Design review: a three-helix minibinder against an OmpR-family response regulator

The target is a DNA-binding response regulator of the OmpR family from Pusillimonas, possibly shown here as a single domain.

Target sequence: MRPVVLFYTLQAAADFSAYTAALVQHGYEVRYCADAATLRQEARLGADRAAQDGEPVLAILAAATPFNRAAASILAGLPRVGVLAQVDSCDDAALVATLQLGIDAWCPRKCSPQVLVLALHSLKRRLESYAAVVPRQAAGPSQQGEAAAGSPPASEGQWQLRDQAWVLEMPSGRRLRLTSSERNFMLTLLQNPDNAATHDDLFHRRGQRPADAQMAKQRLGVLVSRLRRKVEQHDDELPIKSVHNWGYMFTGGLVLWGAAAASGSGDAAARPDEAPP

Starting binder sequence: MSFEEKKERFDDDVVEFEELIEEVSDKKKPKWEKRYEKIQKKWKKISKTVLEGEVSEEESKALEKLIEKLEKEINKLYMELAKEDEDDDDDDDD

Predicted structure:
């Protein structure tokens, strides 16, 4: 099985073709990530696969330093994801600041492709040593239950949240990657009765109310408007209804695919931890 | 709110800010990347003084103010995106 490398940069992929070619030549499957949401999604999907097959997921952070620092924080705590960051080595203070992020490995920003590959290989071997010590999940259930012949044909009008709700699949089968805010919006609708959520439900950020509720409402409007535009670009119509002075409702069929591990969320609704608005 | 809860909120906002910056026009990205760098520099100062499991009230309040600043920047960026959407709809006919 080919080890997966997530190559994170906000620059054009062609600017890194020598690195990508060297990685592919050495047996890596390279996946380009052009933004933090894509990186987070691919890393989580990769960690799930690594839990099943033992091959660690590797990430190369090749963006400007501020984005690399934020990306390292996003990836922190994922147990089967190794992080190698490109650093600017011309300033010791900047190098120290980058290393203090707790990345697993680093290389100079303009190192040769061979140096990058060797640094990455060293990281991979270290991660494999840690994986051998940590008990693995039993061989996961096969993909039969997910993609089996019983995979339902797309229901007419049915929308699906796939890949832990990072991907919205339209009834046509077309797929759209969601931003973090779009994902949270869709999950909040799905987790409420009739796929409908009040503005208060939608304003929550980790149990916190927004400082400016009017601005939060405006942000939701922009978010929904932009999500509709993205869906229209795929020749479909997002079935979300704005309910004046109340919230939003998803009026079509909506399901969360692969949600077996979320069996506890229905019980949490029976005992909500309601902070007073 | 505990410091850990504030940190999770801050991390979520950082991801949102990055995602919005990616959607803004190429012309305006450098402006917003510089604003992003200012936020990260302030976080770097706070994180240097935080010991695992021992967070002072001063550090907790500093993170709270940083979250407030970041949310204001996010608000501005949403308005920028809304404005760009209006301009794009109008310009295709000219």
């Amino acid at each position: 099985m080919r080890p997966v490398v997530l190559f994170y940069t906000l620059q054009a992929a062609a600017d890194f073709s020598a690195y990508t070619a060297a990685l592919v030549q050495h047996g890596y499957e390279v996946r380009y990530c052009a933004d933090a949401a894509t990186l987070r999604q691919e890393a989580r999907l990769g960690a799930d696969r690594a839990a099943q097959d033992g091959e660690p997921v590797l990430a190369i952070l090749a963006a400007a330093t501020p984005f690399n620092r934020a990306a390292a924080s996003i990836l922190a705590g994922l147990p089967r994801v190794g992080v190698l960051a490109q650093v600017d080595s011309c300033d010791d203070a900047a190098l120290v600041a980058t290393l203090q992020l707790g990345i697993d490995a680093w290389c100079p920003r303009k190192c040769s492709p061979q140096v990058l590959v060797l640094a990455l290989h060293s990281l991979k071997r270290r991660l494999e040593s840690y994986a051998a010590v940590v008990p693995r999940q039993a061989a996961g259930p096969s993909q039969q239950g997910e993609a089996a012949a019983g995979s339902p044909p797309a229901s007419e009008g049915q929308w699906q949240l796939r890949d832990q709700a990072w991907v919205l699949e339209m009834p046509s089968g077309r797929r759209l990657r969601l931003t973090s805010s779009e994902r949270n919006f869709m999950l909040t609708l799905l987790q409420n009765p009739d796929n409908a959520a009040t503005h208060d439900d939608l304003f929550h950020r980790r149990g916190q109310r927004p400082a400016d509720a009017q601005m939060a409402k405006q942000r939701l409007g922009v978010l929904v408007s932009r999500l509709r535009r993205k869906v229209e670009q795929h020749d479909d119509e997002l079935p979300i209804k704005s309910v004046h002075n109340w919230g939003y409702m998803f009026t079509g069929g909506l399901v969360l695919w692969g949600a077996a591990a979320a069996s506890g969320s229905g019980d949490a609704a029976a005992r909500p931890d309601e902070a007073p608005p | 709110m505990s410091f850990e809860e504030k940190k999770e909120r801050f991390d979520d906002d950082v991801v949102e800010f990055e995602e919005l910056i990616e959607e803004v026009s190429d012309k305006k990205k450098p402006k917003w990347e510089k604003r992003y760098e200012k936020i990260q520099k302030k976080w770097k100062k706070i994180s240097k003084t935080v010991l695992e499991g021992e967070v002072s009230e001063e550090e907790s309040k500093a993170l709270e103010k940083l979250i407030e600043k970041l949310e204001k920047e996010i608000n501005k960026l949403y308005m920028e995106l809304a404005k760009e959407d209006e301009d794009d709809d109008d310009d295709d006919d000219d």

Every structure and every binding outcome described here comes out of a computer model; none has been measured at the bench.

The first variant carries one change, G to K at position 53, in the loop after the binder's second helix. G53 has no steady contact with the target. The change is predicted to be beneficial, and K53 is carried forward into the parent. The new lysine makes no steady contact either, so the contacts do not explain the gain.

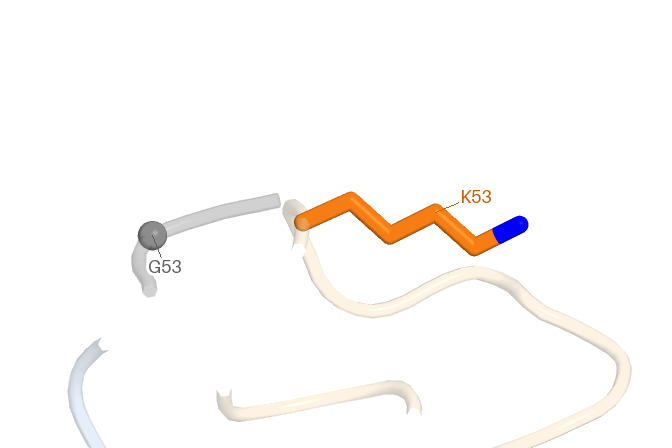
Close-up of G to K at position 53, old side chain gray and new one orange; target residues are blue in these views, but none is close enough to be drawn here. Here and below, any dashes link polar atoms that lie close in one sampled model; the discussion ignores those that don't recur across predictions.

A triple variant combines W to L at position 43, Y to D at position 78 and D to V at position 89. In the parent, W43 lightly touches target L10, Y78 packs against target R219 and V222, and D89 forms a salt bridge with target R229. Together the changes are predicted to be neutral, and the parent stays. The pose shifts: L43 now rests on target D35, D78 pairs with R219, and V89 has no steady contact. The new charge pair at R219 may help offset the lost one at R229.

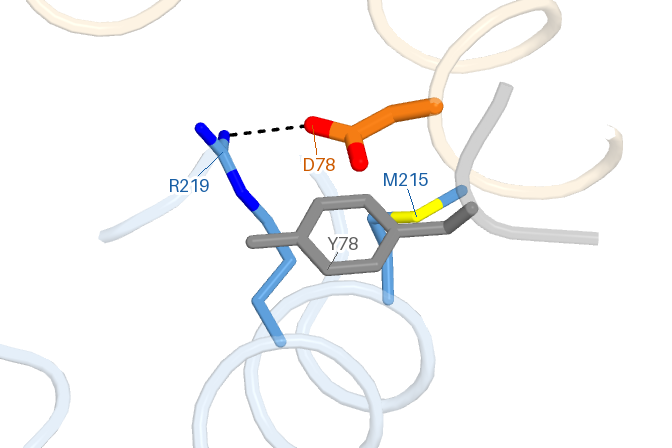
Close-up of Y to D at position 78, with target M215 and R219.

The next variant has E to L at position 23, on the first helix. E23 forms salt bridges with target R226 and K230, although target E182, also acidic, sits close by. The change is computed to be strongly unfavorable, and the parent is kept. L23 only grazes R226. Leucine cannot pair with either basic residue, which probably accounts for much of the loss.

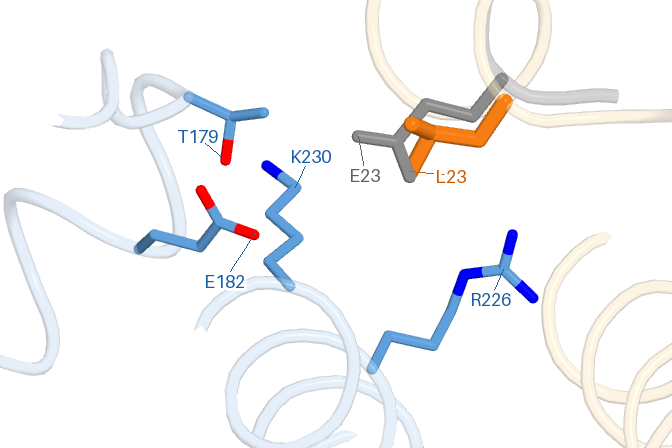
Close-up of E to L at position 23, with target T179, E182, R226 and K230.

R to L at position 9 affects a first-helix residue that hydrogen-bonds to target Q208. The variant scores level with the parent in the model, so L9 is not adopted. Leucine keeps only slight contact with Q208, while binder E5 now packs there. That neighboring contact may compensate for the lost hydrogen bond.

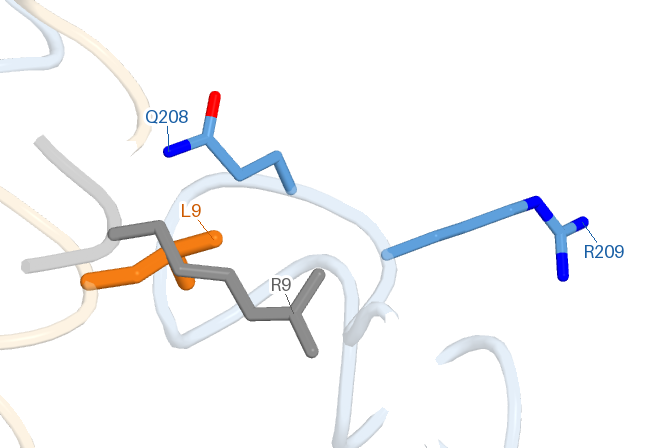
Close-up of R to L at position 9, with target Q208 and R209.

Three first-helix changes come together here: R to N at position 9, D to E at position 11, and E to F at position 16. R9 bonds to target Q208, D11 packs on target A70, and E16 bonds to target S181 and pairs with R205 and R219. The set is predicted to be deleterious, and the parent stands. In a shifted pose, N9 touches its surroundings only lightly, E11 lies near the like-charged target D35, and F16 packs on S181, R205 and R219. Phenylalanine cannot replace the acid's charge pairing, a likely contributor, but the three effects are not separated.

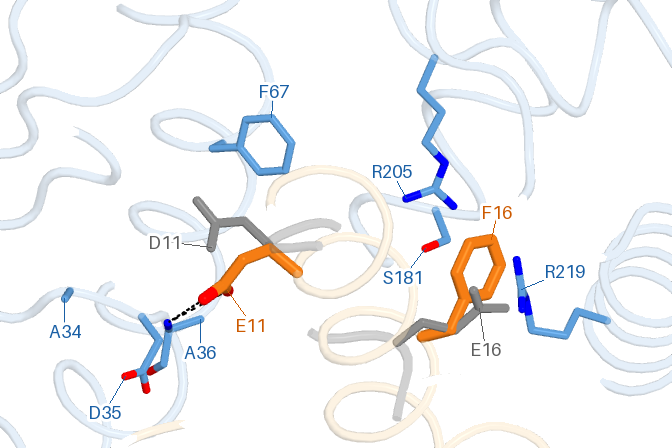
Close-up of D to E at position 11 and E to F at position 16, with target A34, D35, A36, F67, S181, R205 and R219.

The variant with E to R at position 19 alters a residue that packs on target T179 and S180 and hydrogen-bonds to S180, both its side chain and its backbone. This change is predicted to be severely damaging, and E19 remains in the parent. The model finds no pose it trusts, so R19's contacts cannot be read. Reversed charge and greater length may both be poorly suited to this spot, which lies near target R40 and R44.

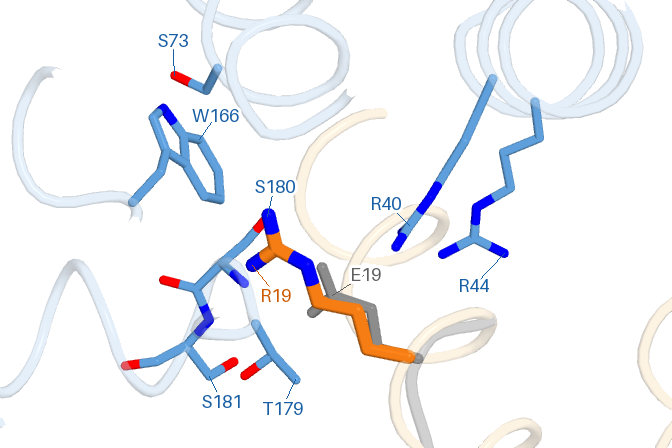
Close-up of E to R at position 19, laid onto the earlier pose, with target R40, R44, S73, W166, T179, S180 and S181.

Another triple variant has K to V at position 7, N to E at position 75, and D to Y at position 85. K7 packs on target F67; N75 packs on target M215 and hydrogen-bonds to R219; D85 forms salt bridges with target R226 and R229. The combination scores far below the parent, which is retained. With no reliable pose, there are no new contacts to interpret. Losing the acid between two arginines is a plausible cost, though the trial cannot isolate it.

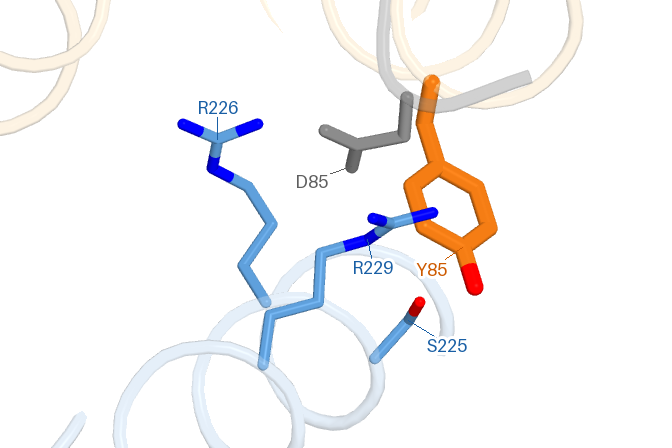
Close-up of D to Y at position 85, laid onto the earlier pose, with target S225, R226 and R229.

Q to E at position 40, E to N at position 71 and M to L at position 79 all alter light contacts: Q40 with target A37, E71 with R219, and M79 with M215, Q218 and V222. The set is predicted to be tolerated, with no real gain, and the parent is unchanged. The pose moves somewhat, E40 still brushes A37, N71 loses its steady contact, and L79 packs on Q218 and R219. Methionine and leucine are both nonpolar and similar in size, which fits the small effect.

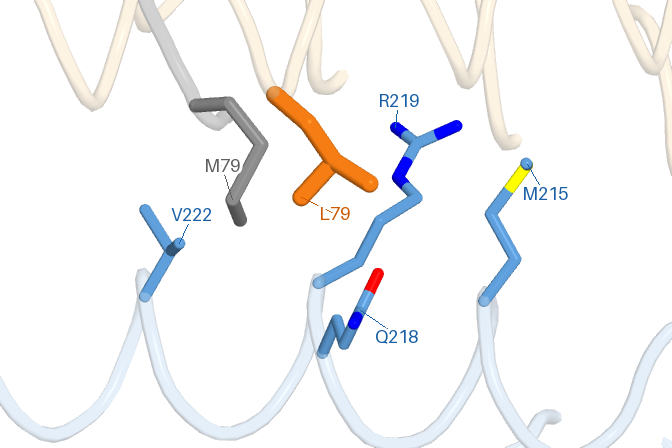
Close-up of M to L at position 79, with target M215, Q218, R219 and V222.

In this variant, E becomes I at position 4, Y becomes I at position 36, and D becomes R at position 85. E4 packs on target P66, Y36 on target A37, and D85 pairs with target R226 and R229. The trio is predicted to be very harmful, and the parent remains. No dependable pose emerges. An arginine at 85 would face two target arginines, so repulsion is a reasonable suspect, but the other two changes may also contribute.

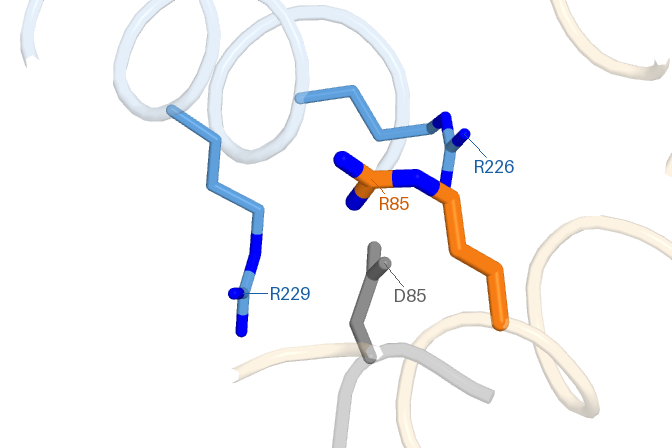
Close-up of D to R at position 85, laid onto the earlier pose, with target R226 and R229.

E to H at position 19 returns to the residue that bonds to target S180 and packs on T179. The variant is computed to be unfavorable, and E19 stays. H19 still packs on T179 and S180, adds target W166, and keeps the hydrogen bond to the S180 backbone, but loses the one to the S180 side chain. That lost bond, along with the acid's negative charge, may explain the drop.

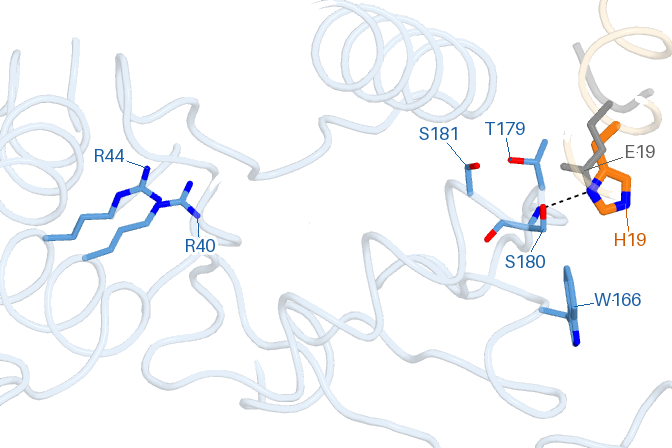
Close-up of E to H at position 19, with target R40, R44, W166, T179, S180 and S181.

E to Q at position 23 removes the charge from the residue that pairs with target R226 and K230 and sits near E182. It is predicted to be harmless, no better than the parent, which keeps E23. Q23 hydrogen-bonds to R226. Glutamine is close to glutamate in size and still polar; it gives up the salt bridges but also the repulsion from E182, and the two may roughly cancel.

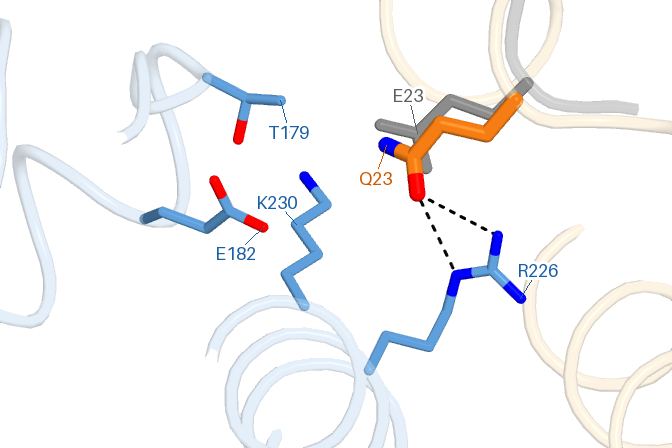
Close-up of E to Q at position 23, with target T179, E182, R226 and K230.

With D to E at position 85, the charge is kept and the side chain grows longer. D85 pairs with both target R226 and R229. The variant scores below the parent in the model, so D85 is retained. E85 pairs with R226 and hydrogen-bonds to target S225, but no longer reaches R229, which binder D88 now engages. The extra length probably suits this pair of arginines less well.

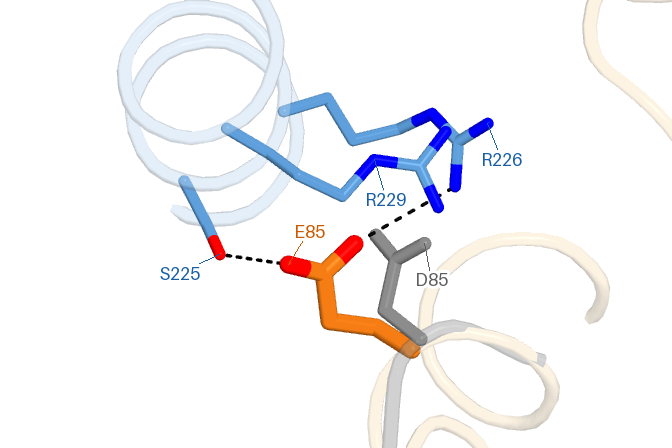
Close-up of D to E at position 85, with target S225, R226 and R229.

The next triple variant combines D to L at position 12, L to F at position 51, and D to A at position 89. D12 forms a salt bridge with target R206, L51 packs on target L10 and Q11, and D89 pairs with target R229. The set is predicted to be advantageous, and all three changes join K53 in the parent. L12 packs on A70 and R206, F51 reaches T9, A13, Y32 and A34, and A89 barely meets R229. The broader nonpolar contact around F51 may outweigh the two lost salt bridges, but no single change can claim the gain.

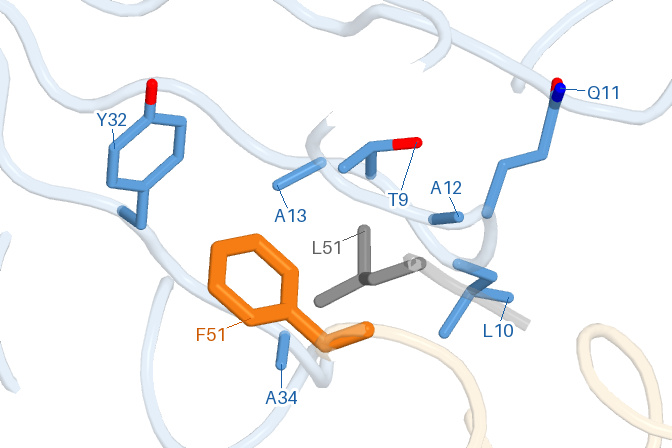
Close-up of L to F at position 51, with target T9, L10, Q11, A12, A13, Y32 and A34.

V to L at position 15 enlarges a first-helix side chain that packs on target A36 and I74. The change is predicted to be damaging, and V15 stays. L15 packs on A70 and I74 but leaves A36, while binder E8 loses its hydrogen bond to target T65. The added bulk may be slightly too much for this spot.

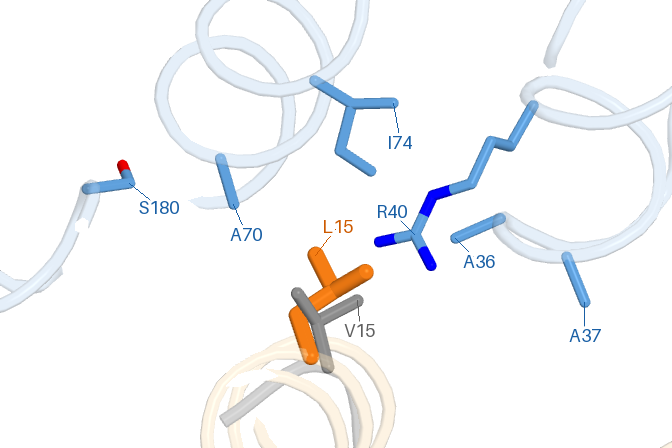
Close-up of V to L at position 15, with target A36, A37, R40, A70, I74 and S180.

Here E becomes D at position 18, E becomes K at position 54, and Y becomes A at position 78. E18 pairs with target R40, E54 sits near the like-charged target D15, and Y78 packs on target R219 and V222. Together they are computed to be highly unfavorable, and the parent is kept. K54 gains a salt bridge with D15, but D18 only brushes R40 and A78 no longer packs on V222. The shorter acid and the lost aromatic ring are both possible causes.

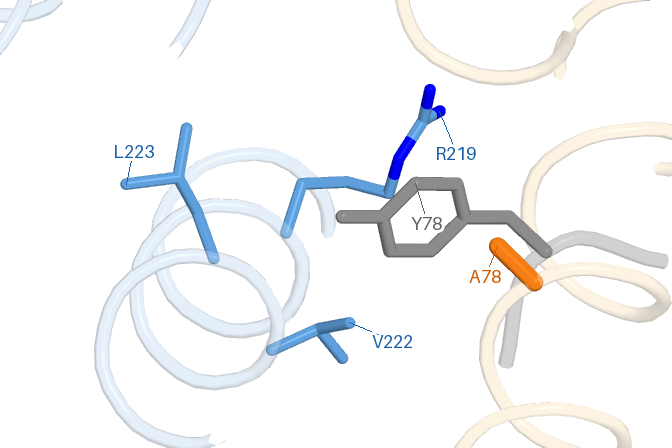
Close-up of Y to A at position 78, with target R219, V222 and L223.

D to S at position 13, K to V at position 44 and K to T at position 53 are combined in one variant. D13 pairs with target R219, K44 pairs with target D35 and hydrogen-bonds to T38, and K53 lightly touches target A12. The set is predicted to be harmful, and the parent holds. S13 and V44 barely meet their old partners, and T53 has no steady contact. Two salt bridges disappear, a likely part of the cost.

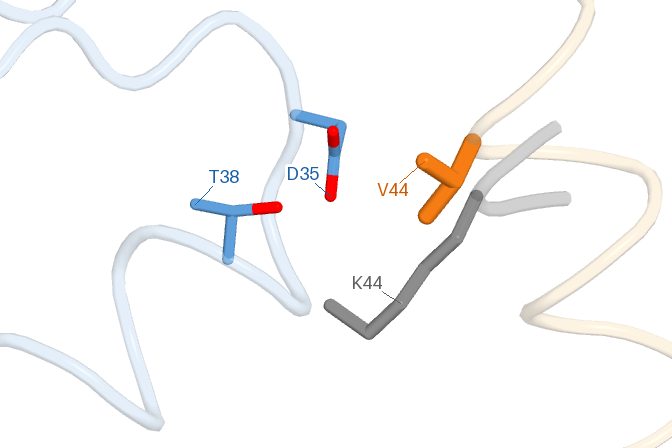
Close-up of K to V at position 44, with target D35 and T38.

Another combination has R to Q at position 9, E to Y at position 19, and S to H at position 47. R9 packs on target Q208 and A211 and bonds to the R209 backbone; E19 bonds to target S180 and S181; S47 lightly touches target A34 and D35. The variant scores far below the parent, which stays as it is. The model gives no trustworthy pose. Tyrosine at 19 would be bulkier and uncharged, a possible problem, though the trial does not single it out.

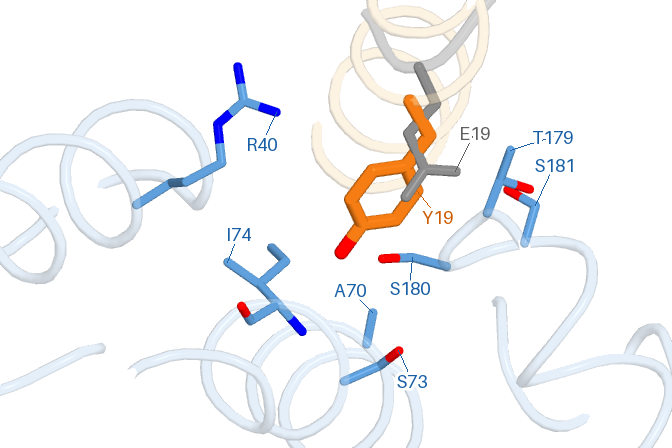
Close-up of E to Y at position 19, with target R40, A70, S73, I74, T179, S180 and S181.

The overall best is therefore the parent with K53, L12, F51 and A89, predicted to be far better than the starting design.

Best binder sequence: MSFEEKKERFDLDVVEFEELIEEVSDKKKPKWEKRYEKIQKKWKKISKTVFEKEVSEEESKALEKLIEKLEKEINKLYMELAKEDEDDADDDDD

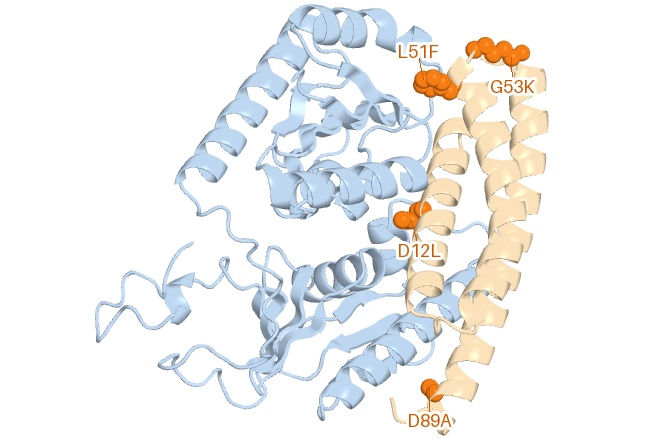
The whole complex, target pale blue and binder pale orange, with side chains that differ from the start shown as orange spheres.

The predictions favor a binder whose acids meet this target's basic and hydroxyl-bearing side chains. Position 19 is the clearest case: glutamate suits target S180 and S181, while histidine and arginine, each tried alone, are worse, and tyrosine fails in company. Position 85 favors aspartate between R226 and R229; even glutamate costs something, and the variants with tyrosine or arginine there fare much worse, though each carries other changes. Position 23 needs a polar side chain rather than a charge, since glutamine matches glutamate and leucine does not.

Nonpolar side chains belong where the target offers nonpolar surface. Valine at 15 is preferred to leucine beside A36 and I74. Phenylalanine at 51, near T9, A13, Y32 and A34, and leucine at 12, near A70 and R206, belong to a favorable set, so their separate worth is unknown. Lysine at 53 helps on its own for reasons the contacts do not show.

Other lessons are looser. Keeping D13 and E16 near R219, and K44 near D35, is the cautious choice, because sets that replace them score worse. Position 9 accepts leucine, and position 89 appears able to lose its acid within some combinations. Position 78 is unsettled: aspartate is tolerated in one set, while alanine appears in a much poorer one. Above all, the predictions advise against swapping the acids at 19 and 23 for basic or greasy side chains, respectively, and against lengthening the one at 85.